# Redesigning a minibinder against the bacterial ribonuclease VapC

The VapC target sequence is: MSWLLDTCILSELARSQPNPHVLGWISGLPNEALFVSVLTLGEIRKEVEKLSQGTRKERLRLWLEHDLVHWFEGRILPVDQGVANQWGELLAMLGRTVPAIDSLLAATALHHGLQLVTRDEKDFAFPGLVVFNPWSFS

The starting minibinder sequence is: GSSSSSLLFLLLFLYYFLYKKGGPSREAAVDLRAMVDEALDDDDVDDDDKAAYRELRAKVDALIAKYDAAQ

Here is the predicted structure of the unmutated complex.
Amino acid sequence: MSWLLDTCILSELARSQPNPHVLGWISGLPNEALFVSVLTLGEIRKEVEKLSQGTRKERLRLWLEHDLVHWFEGRILPVDQGVANQWGELLAMLGRTVPAIDSLLAATALHHGLQLVTRDEKDFAFPGLVVFNPWSFS
Amino acid sequence: GSSSSSLLFLLLFLYYFLYKKGGPSREAAVDLRAMVDEALDDDDVDDDDKAAYRELRAKVDALIAKYDAAQ
């Protein structure tokens, strides 16, 4: 069983007192079961680049480019041709405008056969997508 | 604001990785401590954020102590 992490779970884990159900759930999983999209790396990079120039910003750039990448080695999923094809099929099937990041995450999960981990189940009601909400788990 | 909130997010995220993974080295935990201390000394960081940085500082101290005990 493998999981694609949405940004909201990363935000929860980055709280001083994360929700104990979320923390308990993710702490019980092997690292090899956890995947992220390259889009998530982009969101983290955005937060690093918002910082003032200096040694702290540069240390965090190195951490992002080396330590985080090594931790997820093989588990950072690109938006490649396969994901893009899945995304196009999904958008055509929906027939309405949806947020690009959400639909790209959904397409990534669908293409790789992963369960999407999110708090926002309503935002990810896409055909065929398996969604898991650890905030609701007891 | 946003610069302060971004740093807190990144440092808490880094702490989680060191905690969950057990960290690549004590050196990484010491670097995290230094970044938290810099934030605590920053007059532009508001009082609510400083409280969160103090909580993180305590967690990082415990992590460093864990590395020292394993030596």

All structures and effects on binding described here are computed rather than measured, and reflect how a structure prediction model judges each interface.

## Leucine 7 to phenylalanine and methionine 35 to arginine

What happens when the binder takes an aromatic ring at position 7 in helix 1 and a positive charge at position 35 in helix 2? The pair is computed to be unfavorable, and the starting design stays.

Binder Leu7 originally rests against target Leu51 and Arg56, while binder Met35 lies along target Arg56 and Arg59. An arginine beside those positive residues could be repelled, but the variant cannot be placed reliably on the target, so its contacts are unknown.

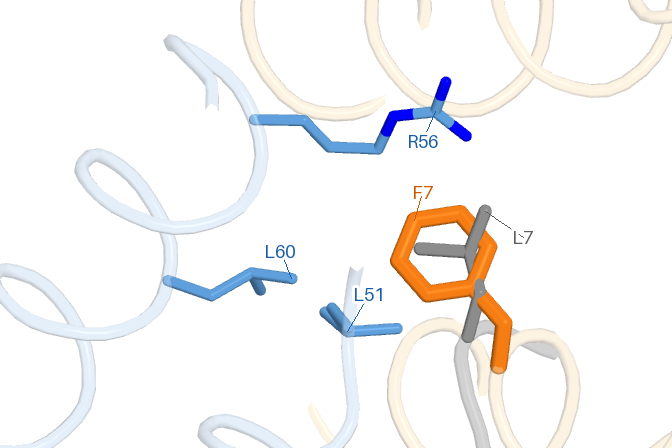
Leucine 7 to phenylalanine is overlaid on the earlier pose near target Leu51, Arg56 and Leu60, with the old side chain gray, the new one orange and target residues blue. Only one of the repeated predictions is pictured each time, with dashes for its possible hydrogen bonds; a bond that most other predictions lack is treated as absent in the text.

## Serine 6 to asparagine and leucine 11 to phenylalanine

How does helix 1 respond to larger side chains at positions 6 and 11? They are predicted to destabilize the complex relative to the starting design.

Binder Ser6 hydrogen-bonds to target Glu47, and binder Leu11 only grazes target Leu60. The longer amide might misalign the hydrogen bond, or the ring might not fit, although the variant's binding geometry is too uncertain to tell.

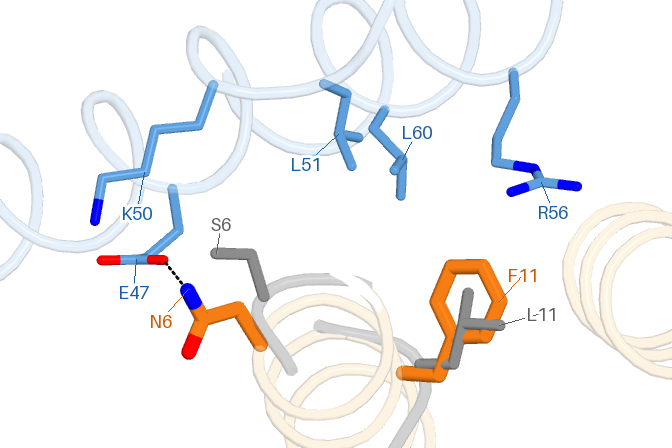
Serine 6 to asparagine and leucine 11 to phenylalanine appear with target Glu47, Leu51 and Leu60.

## Tyrosine 16 to methionine and phenylalanine 17 to methionine

Can flexible methionines stand in for neighboring rings on helix 1? This variant is expected to be a weaker binder than the starting design.

Binder Tyr16 touches target Leu13 and Leu23, and binder Phe17 nestles among target Leu68, Trp71 and Phe72. No dependable pose emerges for the variant. Methionine is also hydrophobic, but it may cover these surfaces less well than a flat, rigid ring.

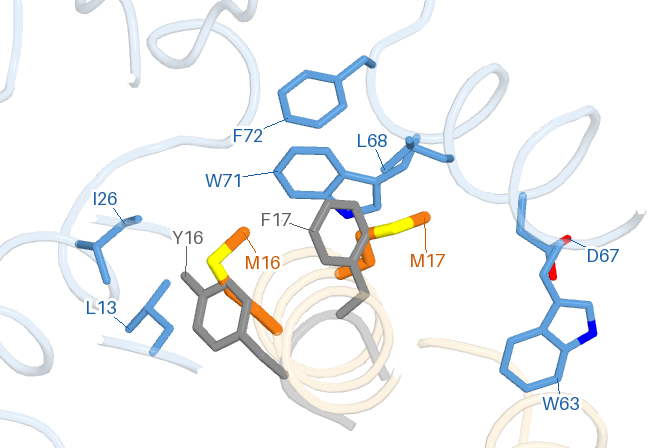
Tyrosine 16 to methionine and phenylalanine 17 to methionine are shown with target Leu13, Leu68, Trp71 and Phe72.

## Serine 3 to asparagine and glutamate 55 to phenylalanine

What follows from an amide near the start of helix 1 and a ring in helix 3? The combination is computed to be unfavorable and is dropped.

Binder Ser3 merely brushes target Lys50, Leu51 and Ser52, whereas binder Glu55 hydrogen-bonds to target Ser16. A phenylalanine side chain cannot make that bond, which is one plausible cost, though the new contacts are unresolved.

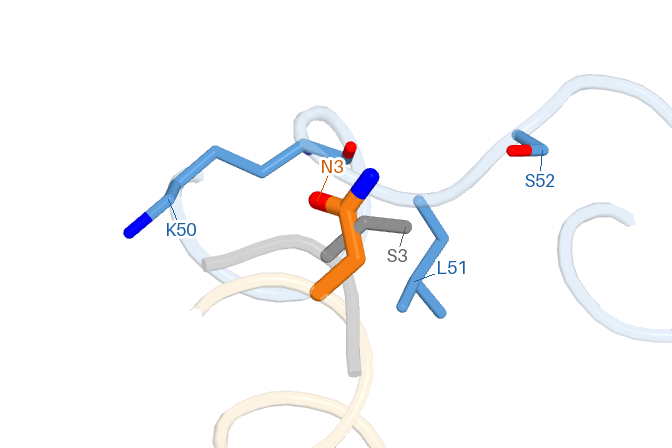
Serine 3 to asparagine is drawn beside target Lys50, Leu51 and Ser52.

## Phenylalanine 9 to tyrosine and methionine 35 to phenylalanine

Does the binder gain from a hydroxyl at position 9 in helix 1 and a ring at position 35? The prediction is a less stable complex, so the starting design remains the best design so far.

Binder Phe9 sits against target Ser11, Ala14 and Glu47. Burying a hydroxyl there could be costly, and a rigid ring at position 35 might follow target Arg56 and Arg59 less easily than methionine. Without a trustworthy pose, both remain conjectures.

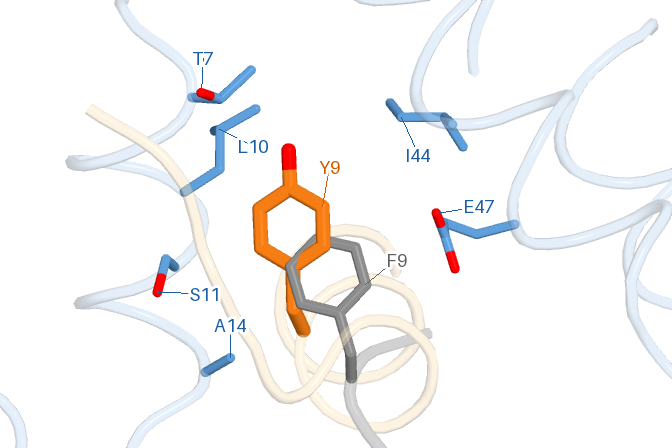
Phenylalanine 9 to tyrosine appears among target Ser11, Ala14 and Glu47.

## Serine 6 to arginine and leucine 12 to asparagine

What do a long, positive side chain at position 6 and an amide at position 12 do for helix 1? Together they are predicted to stabilize the complex, and this variant becomes the best design so far.

Where serine hydrogen-bonded to target Glu47, binder Arg6 forms a salt bridge and also stretches along target Lys50 and Leu51, despite the lysine's like charge. Binder Leu12 lay against target Ala14, Arg15 and Ser16, while Asn12 stays on Ala14 and hydrogen-bonds to its backbone. Either new polar interaction could explain the gain.

Elsewhere, binder Lys20 trades a hydrogen bond to the backbone of target Ile26 for one to Asn31, and binder Phe9 loses touch with target Glu47.

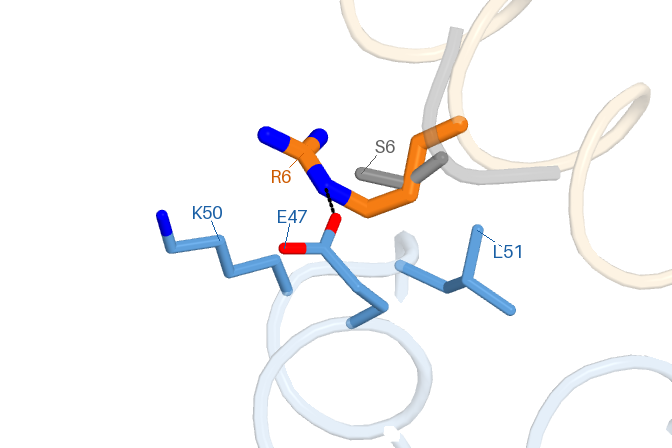
Serine 6 to arginine is shown with target Glu47, Lys50 and Leu51.

## Tyrosine 16 to isoleucine and phenylalanine 17 to methionine

With Arg6 and Asn12 carried forward, how does the binder fare with nonaromatic residues at positions 16 and 17? Weaker binding is expected than for the best design so far.

In that design, binder Tyr16 still meets target Leu13 and Leu23, while binder Phe17 lies against target Asp67 and Trp71. The variant's placement is uncertain, but as with the earlier methionine pair, lost aromatic packing is a reasonable explanation.

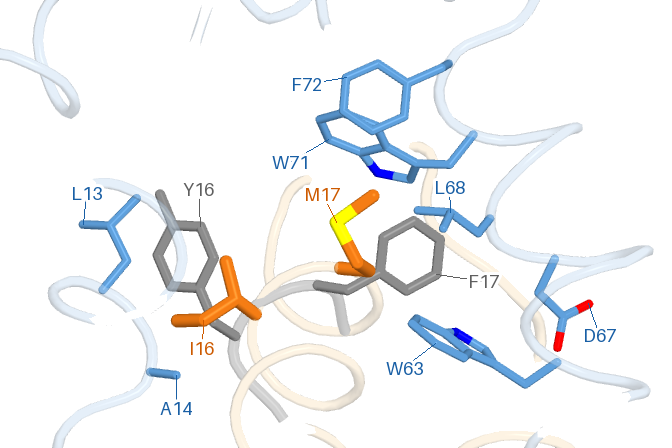
Tyrosine 16 to isoleucine and phenylalanine 17 to methionine appear near target Leu13, Asp67 and Trp71.

## Phenylalanine 17 to tyrosine and glutamate 55 to arginine

What if position 17 gains a hydroxyl while position 55 reverses its charge? These substitutions are computed to be unfavorable, and neither is kept.

Binder Phe17 contacts target Asp67 and Trp71, and binder Glu55 now hydrogen-bonds to target Gln17. The hydroxyl may suit a largely hydrophobic patch poorly, or arginine may disrupt the hydrogen bond. No reliable structure distinguishes these possibilities.

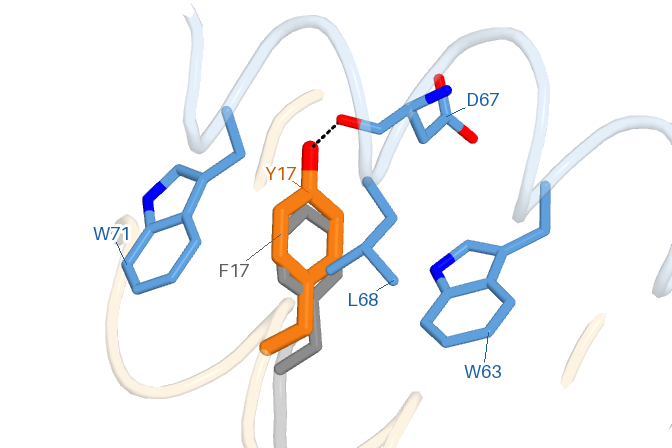
Phenylalanine 17 to tyrosine is drawn with target Trp63, Asp67, Leu68 and Trp71.

## Arginine 6 to serine and leucine 10 to tyrosine

How does restoring serine at position 6 combine with tyrosine one helical turn along? The result is expected to be a much weaker binder.

Serine cannot form the salt bridge to target Glu47. Binder Leu10 fits among target Glu47, Val48, Leu51 and Leu60, where tyrosine is probably too long and polar, although the variant settles into no clear pose.

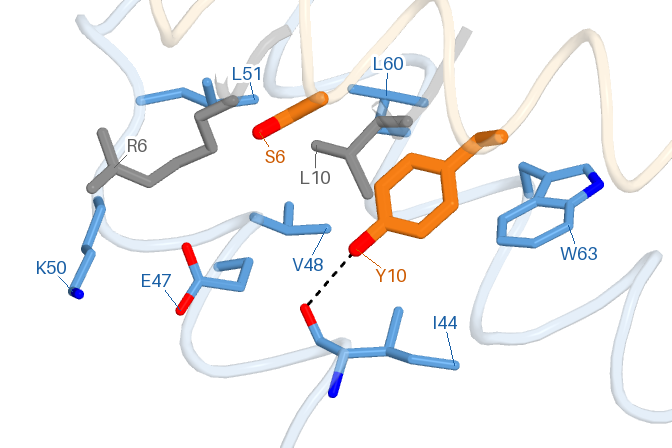
Arginine 6 to serine and leucine 10 to tyrosine appear with target Glu47, Val48, Leu51 and Leu60.

## Arginine 6 to tryptophan and phenylalanine 9 to tyrosine

Do tryptophan at position 6 and tyrosine at position 9 suit this target? They are predicted to destabilize the complex greatly.

Tryptophan lacks the charge that pairs binder Arg6 with target Glu47, and tyrosine adds a hydroxyl where binder Phe9 meets target Ser11 and Ala14. Lost attraction and crowding could both contribute, but the new contacts cannot be assigned.

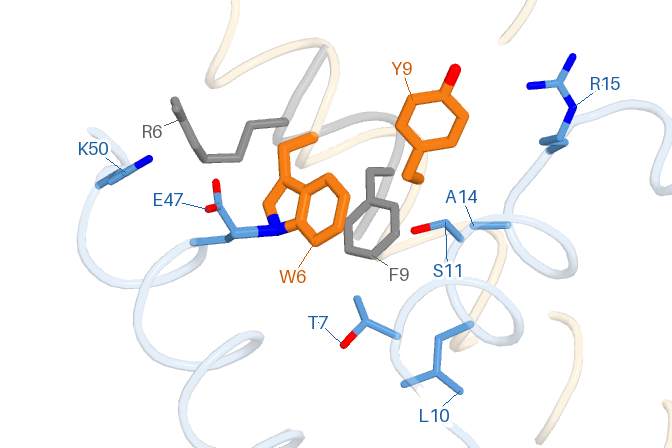
Arginine 6 to tryptophan and phenylalanine 9 to tyrosine are shown beside target Ser11, Ala14, Glu47 and Lys50.

## Leucine 10 to tyrosine and glutamate 38 to aspartate

What happens when tyrosine at position 10 comes with a shorter acid in helix 2? The computed effect is strongly unfavorable.

Binder Glu38 forms salt bridges with target Arg56 and Arg59, which aspartate may struggle to reach. No credible pose is available, but since binder Arg6 is retained this time, suspicion also grows that tyrosine fits poorly in leucine's place by target Val48 and Leu60.

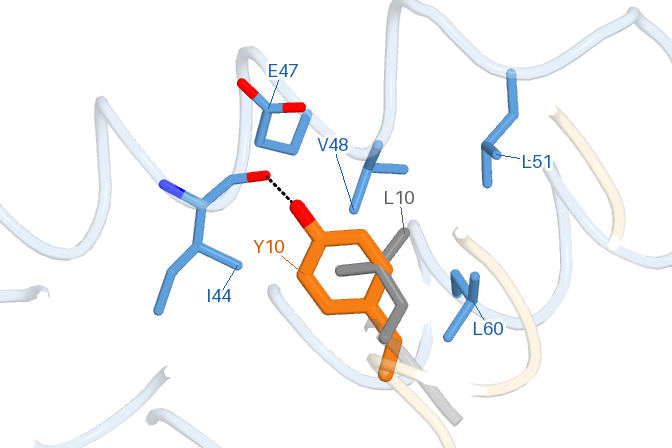
Leucine 10 to tyrosine is drawn among target Ile44, Glu47, Val48, Leu51 and Leu60.

## Phenylalanine 9 to tyrosine and leucine 10 to tyrosine

Can helix 1 carry tyrosines side by side? Much weaker binding is expected of this variant.

Binder Phe9 covers target Ser11 and Ala14, next to the mostly nonpolar site that holds binder Leu10. Extra bulk and hydroxyls may hinder close packing, though the resulting arrangement is unclear. Each tyrosine has appeared only in unfavorable pairs, but never alone.

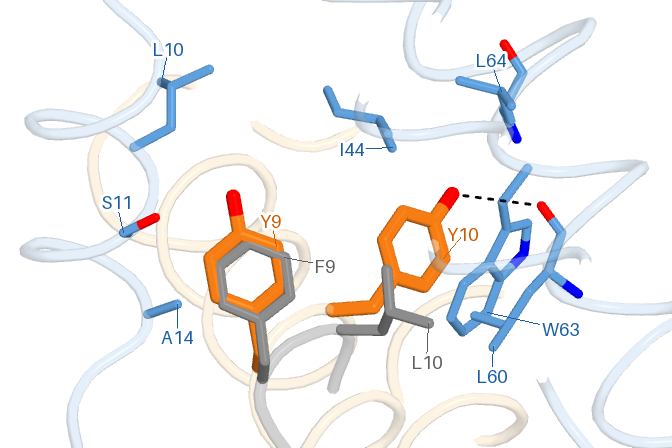
Phenylalanine 9 to tyrosine and leucine 10 to tyrosine appear with target Ser11, Ala14, Ile44 and Leu60.

## Arginine 6 to tyrosine and leucine 11 to glutamine

What comes of a ring at position 6 and an amide at position 11? The complex is predicted to be far less stable, and the best design so far is unchanged.

Tyrosine cannot replace the salt bridge to target Glu47, and glutamine puts a polar group where binder Leu11 now rests on target Leu60. Either could matter, as the variant has no well-defined position on the target to inspect.

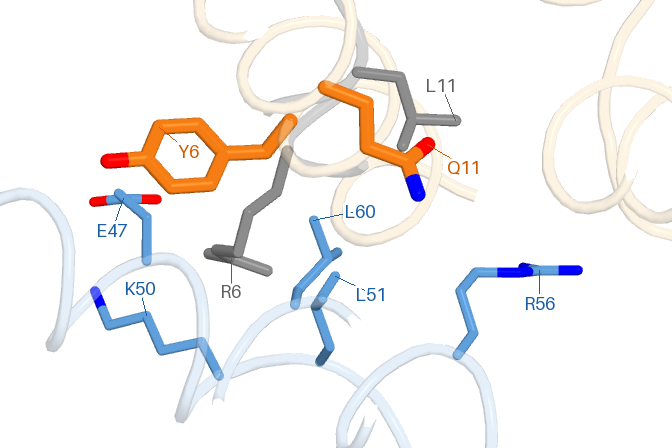
Arginine 6 to tyrosine and leucine 11 to glutamine are overlaid on the earlier pose near target Glu47, Lys50 and Leu60.

## Phenylalanine 13 to tryptophan and aspartate 31 to tyrosine

How do a larger ring in the middle of helix 1 and a new ring in helix 2 fare? The pair is computed to be unfavorable and is set aside.

Binder Trp13 keeps phenylalanine's contacts with target Leu10, Ile44, Trp63 and Leu68, and adds Ala14. Binder Asp31 skimmed target Arg59, while Tyr31 finds no lasting partner.

Hydrogen bonds to target Asn31 and the Leu29 backbone pass from binder Lys20 to Lys21, and binder Met35 exchanges target Arg56 for Leu60. The bigger ring may shift the binder, but the contacts do not clearly explain the outcome.

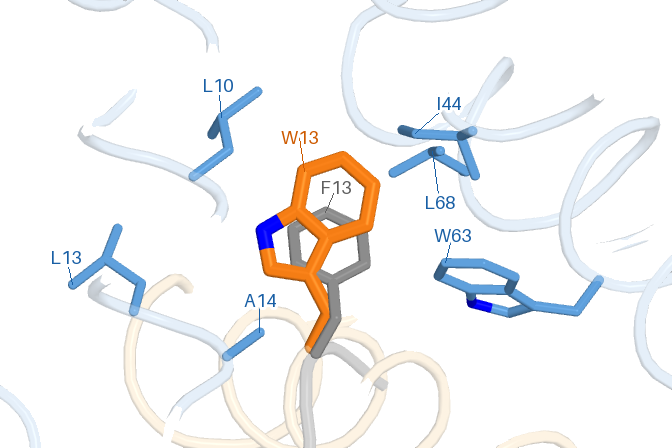
Phenylalanine 13 to tryptophan is shown among target Leu10, Ala14, Ile44, Trp63 and Leu68.

## Leucine 10 to alanine and glutamate 55 to proline

What is the effect of trimming position 10 and placing proline in helix 3? A large destabilization of the complex is predicted.

Alanine probably leaves a gap where binder Leu10 meets target Val48, Leu51 and Leu60. Proline cannot reproduce glutamate's hydrogen bond to target Gln17 and may distort its helix. The modelled pose is too doubtful to confirm either idea.

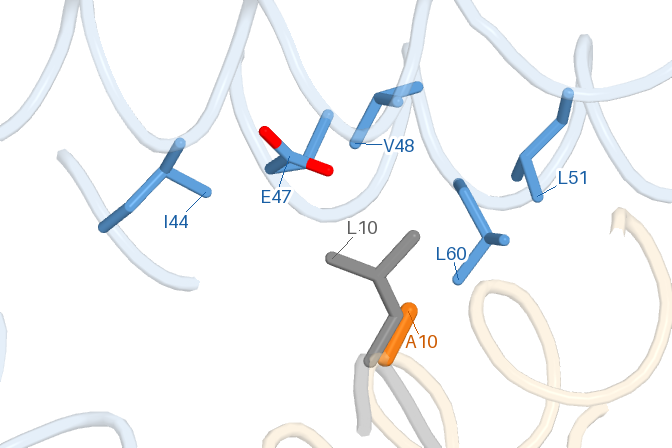
Leucine 10 to alanine appears beside target Glu47, Val48, Leu51 and Leu60.

## Leucine 14 to phenylalanine and lysine 20 to arginine

Does helix 1 benefit from a ring at position 14 and a different positive group at position 20? This variant is expected to be a much stronger binder, and it becomes the best design so far.

Binder Phe14 lies against target Trp63, as leucine did, perhaps offering it a broader surface. Binder Arg20 keeps lysine's hydrogen bonds to target Asn31 and the Leu29 backbone, adds one to the Ile26 backbone, and presses against Ile26 and Trp71. Arginine's flat tip donates hydrogen bonds in several directions, which plausibly suits this site, though neither substitution is tested alone.

Meanwhile, binder Phe13 gains contact with target Ala14 and loses Leu68.

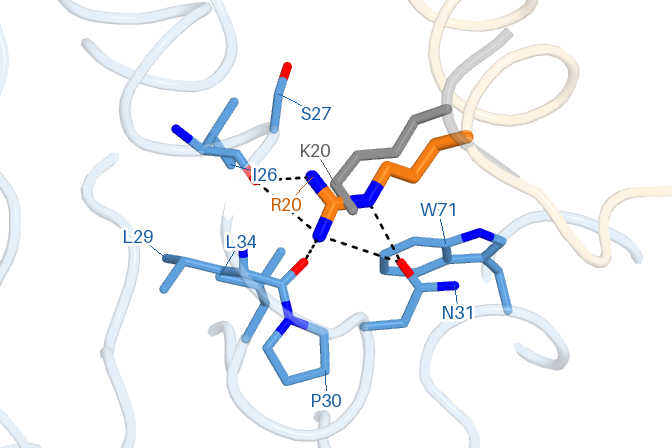
Lysine 20 to arginine is drawn with target Ile26, Leu29, Asn31 and Trp71.

## Phenylalanine 9 to serine and phenylalanine 13 to leucine

With Phe14 and Arg20 carried forward, what happens when the binder's rings at positions 9 and 13 give way to smaller side chains? The change is computed to be strongly favorable, and both substitutions are kept.

Binder Ser9 only brushes target Ala14, where phenylalanine covered both Ser11 and Ala14. Binder Leu13 retains target Leu10, Ala14 and Trp63 but loses Ile44. Nearby, binder Asn12 gains a hydrogen bond to target Ser16, and binder Phe17 reaches target Leu10. Less bulk may let the helix seat better, which would fit the unfavorable variants containing the larger Tyr9 or Trp13.

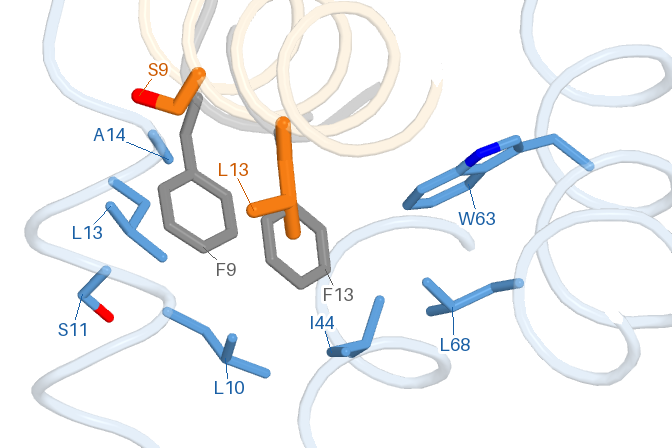
Phenylalanine 9 to serine and phenylalanine 13 to leucine appear with target Leu10, Ser11, Ala14 and Trp63.

## What VapC wants from a binder

That last variant is the best overall and is expected to bind much more strongly than the starting design. It carries Arg6, Ser9, Asn12, Leu13, Phe14 and Arg20.

Its sequence is: GSSSSRLLSLLNLFYYFLYRKGGPSREAAVDLRAMVDEALDDDDVDDDDKAAYRELRAKVDALIAKYDAAQ

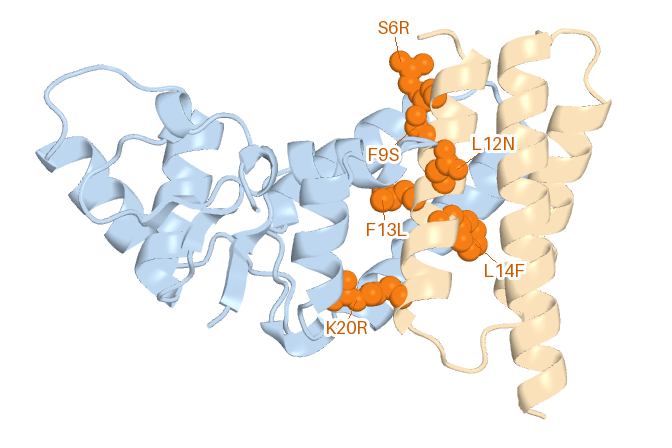
The whole final complex is shown with the target pale blue, the binder pale orange and side chains that differ from the start as orange spheres.

The predictions favor an interface carried by a hydrophobic face of binder helix 1. Leucines at positions 7, 10 and 11 cover the patch around target Leu51 and Leu60, while binder Leu13 and Phe14 meet target Trp63. Aromatic rings are favored at position 16, against target Leu13, and position 17, against target Leu10, Leu68, Trp71 and Phe72.

Around that face, they favor polar side chains with specific partners: binder Arg6 for target Glu47, binder Asn12 for target Ala14 and Ser16, and binder Arg20 for target Ile26, Leu29 and Asn31. From the other helices, binder Met35 and Glu38 engage target Arg56, and binder Glu55 bonds to target Gln17.

The predictions disfavor variants that enlarge positions 9 or 13, put tyrosine or alanine at position 10, remove the rings at 16 and 17, or give up binder Arg6 or Glu55. Because every substitution comes in a pair, these preferences are firmer for the combinations than for any single residue.